Client: The target is a DUF6318 domain-containing protein from Mumia.

Target sequence: MTRVGTALAAAVALLSVGACTGEEPAGGDPTTSAPSPRATPSPTPTPAAPTIPPEATEHSADGAAAFVKYYYSAMRYSAMTGDGAILLAASTEECDTCAAMAAYDTKLHKAGGGYEDLPWSPTVTTSQAERDYFVVTTAVTTTPYRYKRRADSPWIEVSPKKRMHLFRVRDTSEGWKVIHLTEQARVPK

Starting minibinder: SFEDILDDVLDELGAEYGIEVVAYVKKKVEKKFADVDVDDIDDEELREELREKIKEVAKKYVSQ

Predicted complex (target, then binder):
Amino acid sequence: MTRVGTALAAAVALLSVGACTGEEPAGGDPTTSAPSPRATPSPTPTPAAPTIPPEATEHSADGAAAFVKYYYSAMRYSAMTGDGAILLAASTEECDTCAAMAAYDTKLHKAGGGYEDLPWSPTVTTSQAERDYFVVTTAVTTTPYRYKRRADSPWIEVSPKKRMHLFRVRDTSEGWKVIHLTEQARVPK
Amino acid sequence: SFEDILDDVLDELGAEYGIEVVAYVKKKVEKKFADVDVDDIDDEELREELREKIKEVAKKYVSQ
């Protein structure tokens, strides 16, 4: 115990937590101390905010496909952090599912919940130009992952499942945006 | 509260749904119950209504 305030601090210092008031008191076991910082990775890694890859800037079926792969990273970031700004910036207001995901992620995190991970592994199966947008379909799976709704909720485990998504994306003056996202019940051949 | 009961029911069903489905269904069900006085509904009855509505909305979302 390197902190003072023993007797009275019994009420306060009993947090039994290190880093204290944001910082401390984990306590008296410094032998493991001279760690490289983060030598033992925290089980709560904050993912880096995703960035749009150069391939996703082209107005083409290939650009749309690359943008959709990027969009899965935005979905993961929103789920893991509760910050849906990147997801929403990649979406239009007419995308109900997009708005719903961002709102859901924010509420989860405000309640002390969140996603431990959301490891999408998409493969683009088709990408086709239409008059006003591109239609991109994907086959996607995850490794197992889990989430919780509130700090006091049990974890909900999600088993791996192959899913099919359909995206409509529009190349706007502000870049690509998802205007529609849905799950397909069946993969077209 | 209504949101708490809805979330509990979604947890019961959520293992089979991905986040995109759960998020969509929650938003649609909240909207369908926006004008309903849920305080007049017994909690067990409300849970049954929510289970049915969640499955209905999810079924429509996926098949189109």

Consultant: Every structure and every effect on binding described here comes from computation, not from experiment.

Client: The first mutant is I19Y. The binder's I19, early in helix 2, rests against the target's Y104, Y115, L118 and W120. Does it show enhanced affinity over the starting design?

Consultant: Yes, predicted affinity is greatly enhanced, and this becomes the baseline. The tyrosine keeps the target's Y104, Y115 and L118, reaches M75, A79 and M101, and hydrogen bonds to D105. The likely reason is that its ring fills more of a largely hydrophobic pocket while its hydroxyl finds a polar partner.

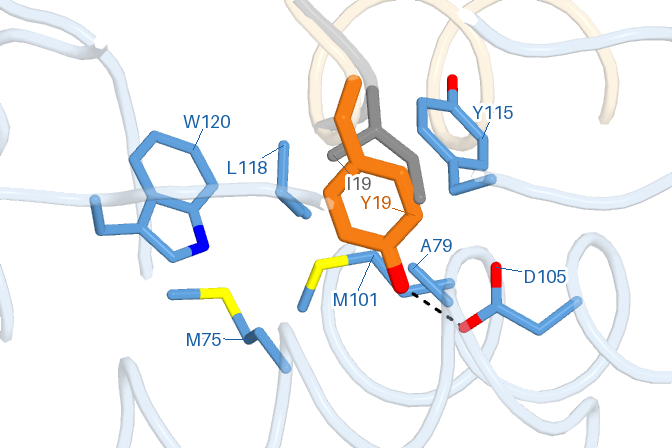
The I19Y swap, with the old side chain gray, the new one orange, and target residues including M75, D105 and Y115 blue. The close-ups each come from a single predicted structure, whose polar contacts are dashed; the description keeps to bonds found in a majority of the models.

Client: G14, in the binder's helix 1, only grazes the target's Y147. Could you say whether G14K is a favourable change?

Consultant: It is predicted to be neutral, so the baseline stands. The lysine lies against the target's Y147 and I156, while the binder's D11 shifts its packing from R149 to Y147. Its flexible chain may gain too little on these strands to repay being held still.

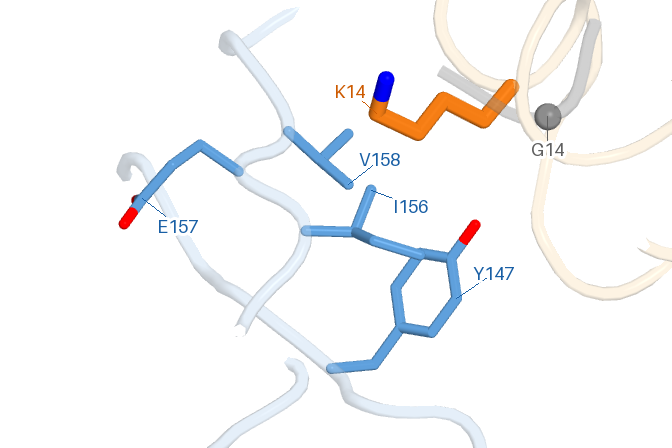
G14K beside the target's Y147, I156, E157 and V158.

Client: The next mutant combines V21I, K59E and V62K. V21 in helix 2 brushes the target's E183. In helix 3, K59 has no lasting contact and V62 touches the target's E183 and A185. Would these swaps hurt binding?

Consultant: No, the prediction shows no real effect, and none is kept. I21 and K62 both lean on the target's E183, the A185 contact goes, and E59 stays out of the interface. The binder's E20 also gains a salt bridge to the target's R163. Small gains and losses may cancel, but the swaps can't be judged separately.

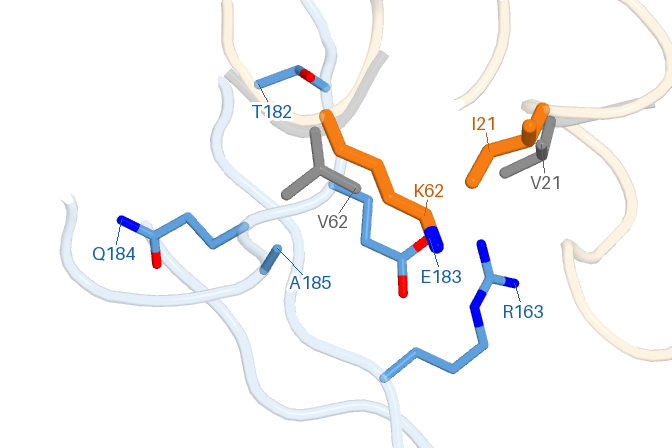
V62K and V21I with the target's R163, E183 and A185.

Client: The binder's A23, in helix 2, sits against the target's A100, M101 and Y104. Is complex formation favoured or disfavoured by A23E?

Consultant: Strongly disfavoured in the prediction, so alanine stays. The glutamate forms a salt bridge with the target's K107 but loses M101. The binder's Y24 also leaves the target's T97, and its K28 loses a salt bridge to D96. The two helices probably meet too closely here for a long, charged side chain.

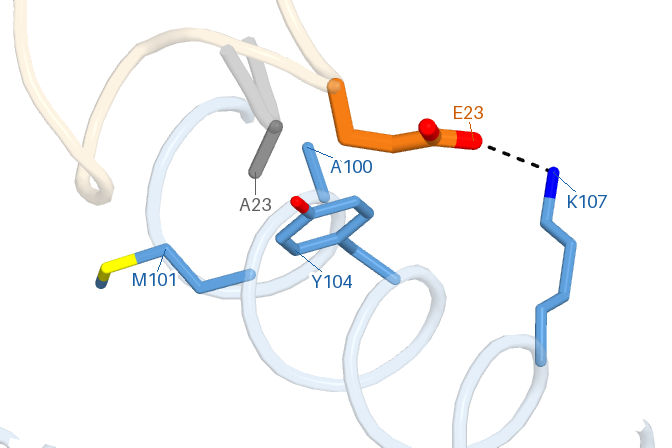
A23E among the target's A100, M101, Y104 and K107.

Client: The binder's Y19 fills the pocket around the target's M75, Y104 and Y115 and bonds to D105. Does Y19P improve binding, or is it a liability?

Consultant: Neither; it is predicted to be about neutral, and tyrosine stays. Proline touches only the target's Y115, L118 and W120, without the hydrogen bond. The contacts don't explain why it matches tyrosine when isoleucine falls far short. Proline often suits the first turn of a helix, which may compensate, but pocket filling can't be the whole story.

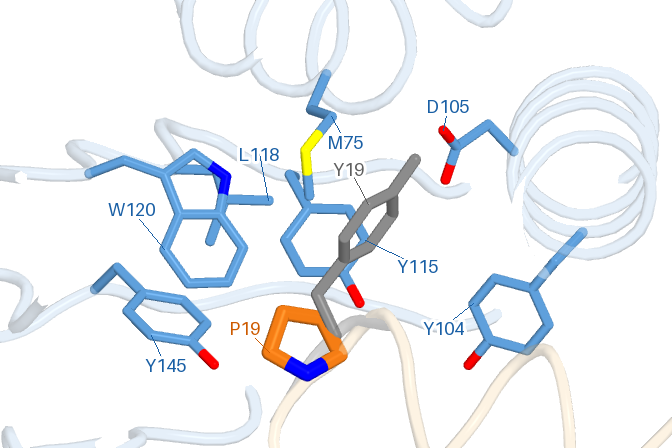
Y19P with target residues including D105, Y115, L118 and W120.

Client: A15, late in the binder's helix 1, just skims the target's E157 and V158. In what direction, if any, would A15P move binding?

Consultant: Upward, by the prediction, and it joins the baseline. The proline settles against the target's I156. Its ring offers a compact nonpolar surface, and its rigidity may help shape the end of the helix against this strand.

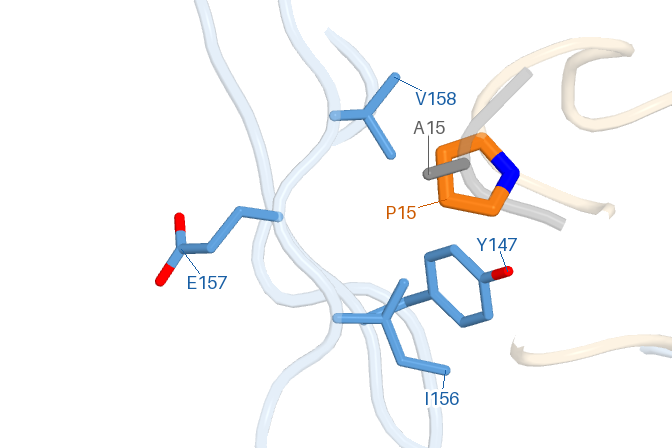
A15P near the target's Y147, I156, E157 and V158.

Client: Now G14A, E20D and V62K together. G14 grazes the target's Y147, and V62 touches E183 and A185. The binder's E20, in helix 2, contacts the target's M101 and hydrogen bonds to H165, close to the like-charged E183. Is affinity enhanced over the baseline?

Consultant: Yes, predicted affinity is enhanced, and all three are carried forward. A14 rests on the target's Y147, D20 keeps the glutamate's contacts and its awkward neighbour, and K62 forms a salt bridge with E183. The binder's D11 also gains a hydrogen bond to Y147. Snugger packing and charge pairing plausibly help, but no single swap can take the credit, and V62K also appears in an earlier, neutral combination.

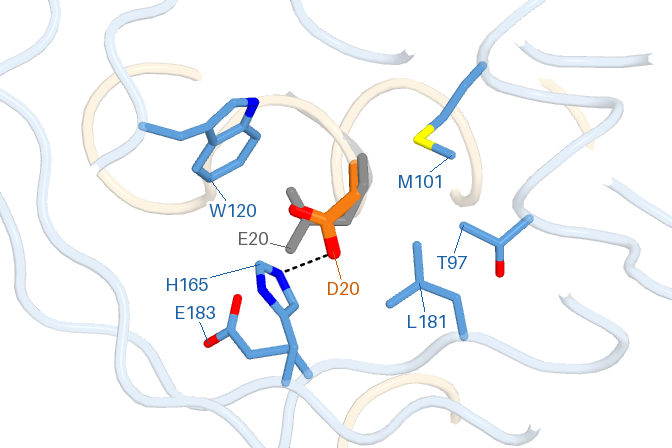
E20D with target residues including M101, H165 and E183.

Client: The binder's Y17, at the end of helix 1, makes a backbone hydrogen bond to the target's R163. Is Y17M a favourable change?

Consultant: It is predicted to be neither favourable nor harmful, and isn't kept. Methionine makes the same bond, with small shifts in contacts elsewhere. Since the bond uses the binder's main chain, it probably doesn't need the aromatic ring.

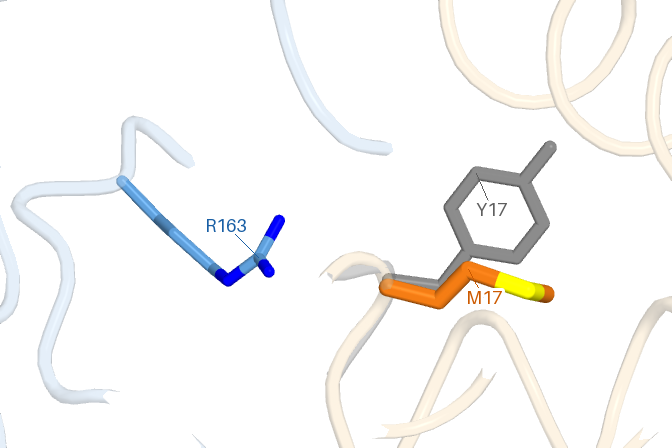
Y17M beside the target's R163.

Client: The binder's D20 touches the target's M101 and bonds to H165, with E183 nearby. Would D20L hurt how the binder sticks?

Consultant: No, likely no real effect on predicted binding, so aspartate stays. Leucine gives up the hydrogen bond but removes the like-charge pairing, and it nestles among the target's M101, W120, H165 and L181. This site seems to accept either a polar bond or hydrophobic packing in a roughly even trade.

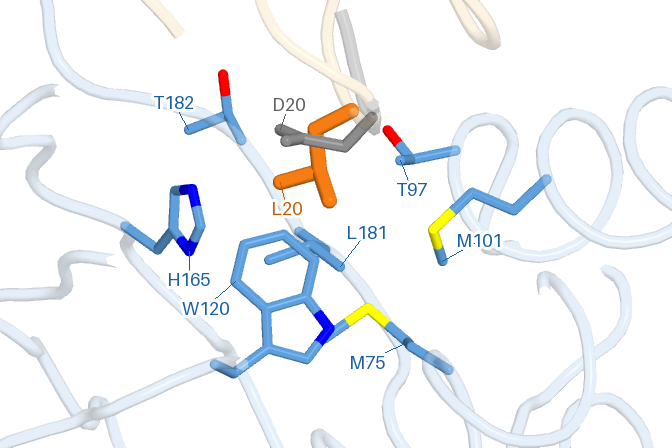
D20L amid target residues including M101, W120, H165 and L181.

Client: Y61, in the binder's helix 3, lies across the target's T97, L181, T182 and E183, with a backbone hydrogen bond to T182. Is complex formation favoured or disfavoured by Y61I?

Consultant: The prediction has it heavily disfavoured, and tyrosine stays. Isoleucine retains only the backbone bond, and the binder shifts position. Its K62 and Q64 lose their packing against the target's E183 and H180. The broad ring probably anchors this end of the binder, spanning a surface that a shorter, branched side chain can't cover.

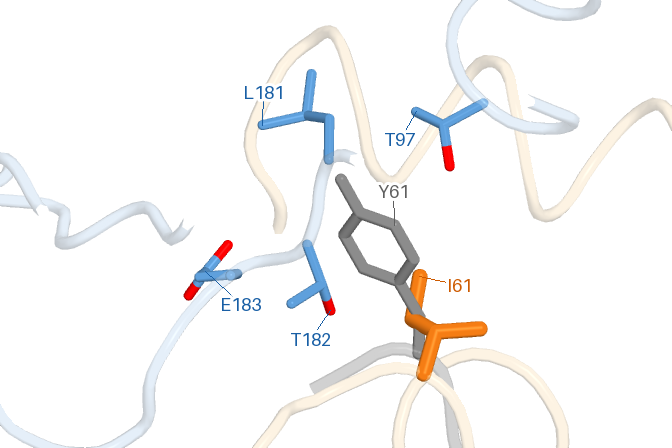
Y61I with the target's T97, L181, T182 and E183.

Client: Another mutant joins Y17L, A23T and E30S. Y17 bonds through its backbone to the target's R163, A23 sits against A100, M101 and Y104, and E30, in helix 2, is only just in touch with K107. Does the set improve binding, or is it a liability?

Consultant: It's a large predicted liability and is dropped. The binder can't be placed reliably, so there are no new contacts to describe. I suspect A23T, since threonine adds a branch where glutamate already fares badly, but this mutant doesn't isolate it.

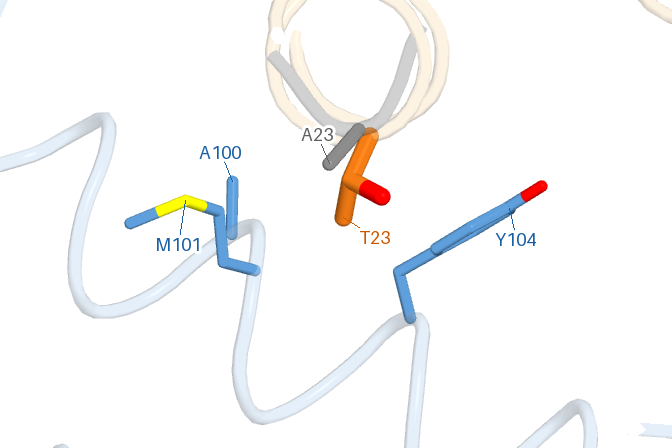
A23T, with the mutant laid onto the baseline's pose, beside the target's A100, M101 and Y104.

Client: The binder's K27, in helix 2, leans on the target's A100. Which way, if any, would K27F move binding?

Consultant: Predicted binding stays put, as does the baseline. Phenylalanine touches the same A100 and finds no further partner. That small patch is presumably served as well by the lysine's carbon chain as by a ring.

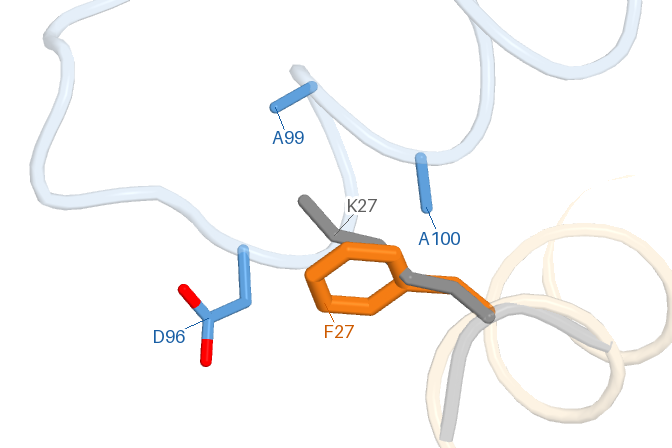
K27F near the target's D96, A99 and A100.

Client: The binder's E30 has only a glancing contact with the target's K107. Does E30L show enhanced affinity?

Consultant: No, predicted affinity is comparable, and the swap isn't kept. Leucine makes no persistent contact with the target. The glutamate is probably too peripheral for its charge to matter much.

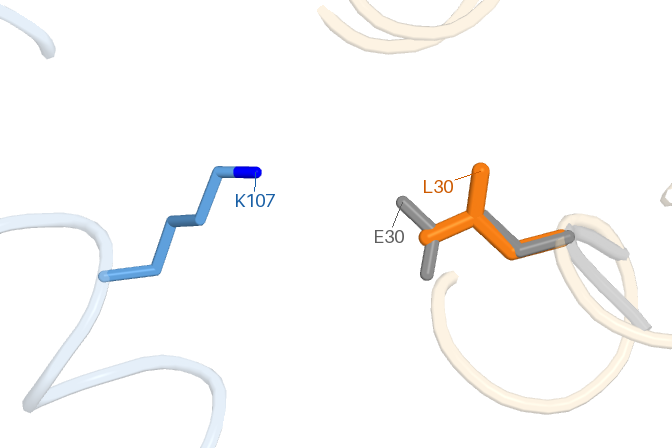
E30L and the target's K107.

Client: In the current baseline, the binder's V21 rests against the target's E183. Could you say whether V21A is favourable?

Consultant: It comes out neutral in the prediction, so valine stays. Alanine scarcely reaches the target's E183, and the binder's K62 ends up near the like-charged R163 of the target. Neither seems costly, which suggests that packing at position 21 contributes little.

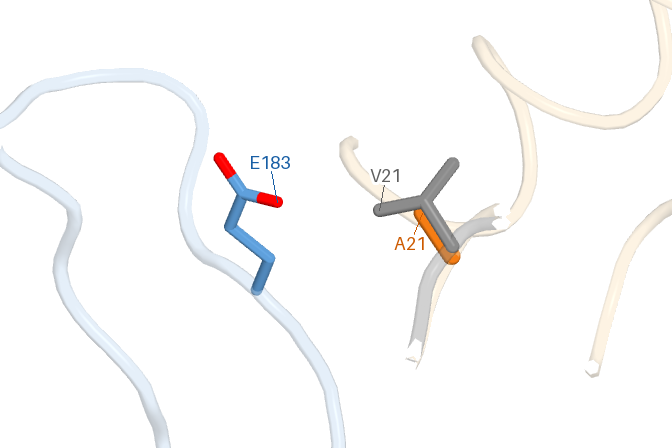
V21A beside the target's E183.

Client: Next, K27F and E30L come together with V38T. K27 touches the target's A100, E30 brushes K107, and V38 sits in a binder loop with no regular target contact. Would this hurt binding?

Consultant: No real effect is predicted, and the baseline is unchanged. F27 still meets the target's A100, while L30 and T38 have no stable partner there. This fits the two single swaps: extra hydrophobic surface at this edge seems to find nothing more to cover.

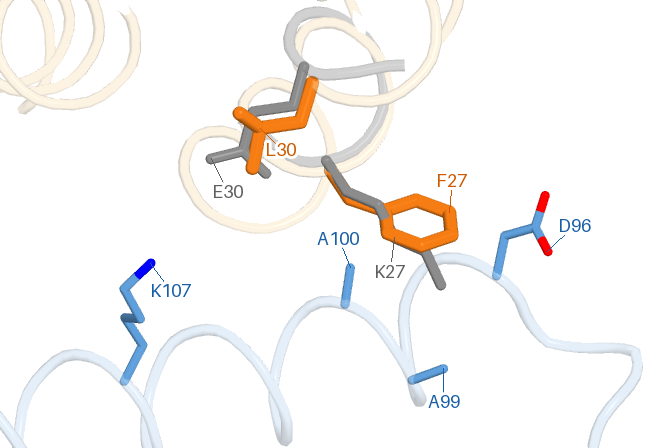
K27F and E30L with the target's D96, A99, A100 and K107.

Client: E16, in the binder's helix 1, makes backbone hydrogen bonds to the target's K161 and R163. Is complex formation favoured or disfavoured by E16K?

Consultant: Neither; predicted formation is essentially unaffected, and glutamate stays. Lysine keeps the bond to R163 and loses the one to K161. Reversing the charge beside two basic target residues might look risky, but the interaction here apparently depends mainly on the backbone.

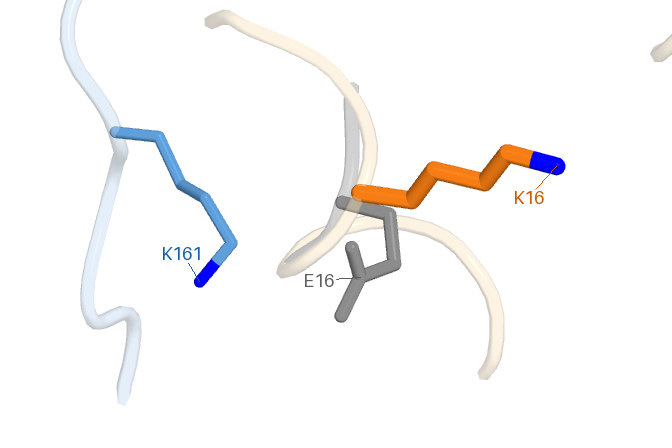
E16K beside the target's K161.

Client: Back to the binder's A23, against the target's A100, M101 and Y104. Does A23K improve binding, or is it a liability?

Consultant: It's a predicted liability, though milder than A23E, and alanine stays. Lysine keeps those contacts and adds a hydrogen bond to the target's Y115, but the binder's V22 loses Y104. With both charges faring worse than alanine, crowding between the helices is the likelier explanation.

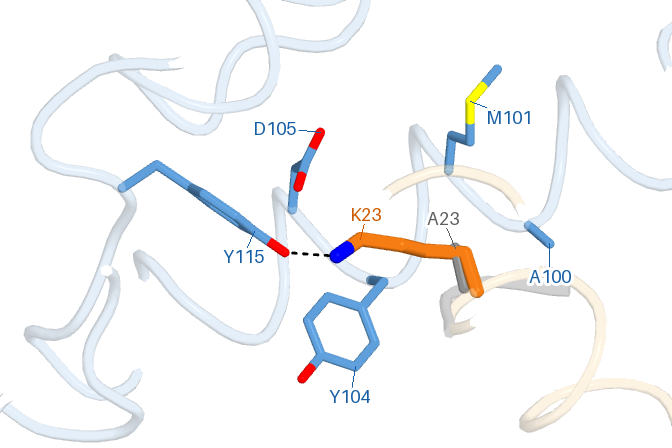
A23K among target residues including A100, M101, Y104 and Y115.

Client: The binder's D7, in helix 1, lies against the target's R149 and shares a backbone hydrogen bond with it. In what direction, if any, would D7N move binding?

Consultant: In neither direction, according to the prediction, so aspartate stays. The similarly shaped asparagine still touches R149, without the hydrogen bond. That bond and the negative charge both appear dispensable.

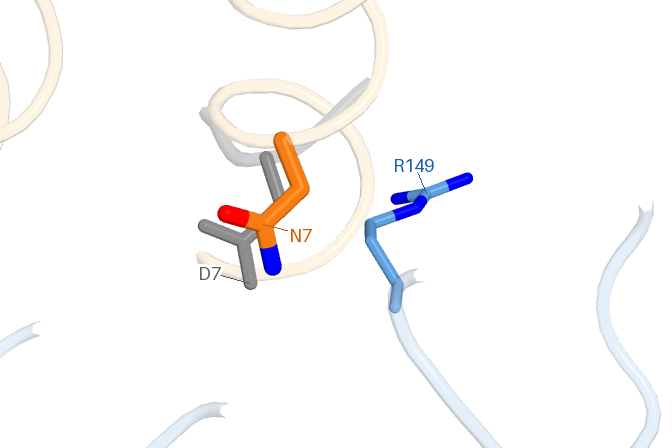
D7N beside the target's R149.

Client: Which design is best overall?

Consultant: The one carrying G14A, A15P, I19Y, E20D and V62K. It is predicted to bind far better than the starting design, and its interface is modelled with confidence.

Final sequence: SFEDILDDVLDELAPEYGYDVVAYVKKKVEKKFADVDVDDIDDEELREELREKIKEVAKKYKSQ

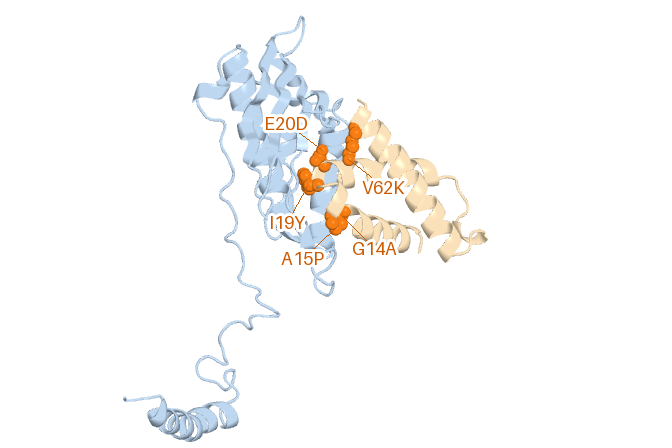
The whole final complex, with the target pale blue, the binder pale orange, and side chains that differ from the start as orange spheres.

Client: What does this target want from a binder?

Consultant: The predictions favour an interface carried by binder positions 19, 23 and 61. Tyrosine at 19 fills the pocket lined by the target's M75, Y104, Y115 and L118 and bonds to D105, although proline does about as well. Position 23 favours a small alanine against the target's A100, M101 and Y104. Position 61 favours tyrosine's broad ring across the target's T97 and L181 to E183.

In support, they favour proline at binder position 15, against the target's I156, and the combination of A14, D20 and K62, facing the target's Y147, H165 and E183 respectively. Binder positions 7, 16, 17, 20, 21, 27 and 30 each tolerate the single swap tried, without a predicted gain.

The things to avoid are long, charged side chains at 23, even when they add a salt bridge or hydrogen bond, and trading the ring at 61 for a smaller branched residue such as isoleucine.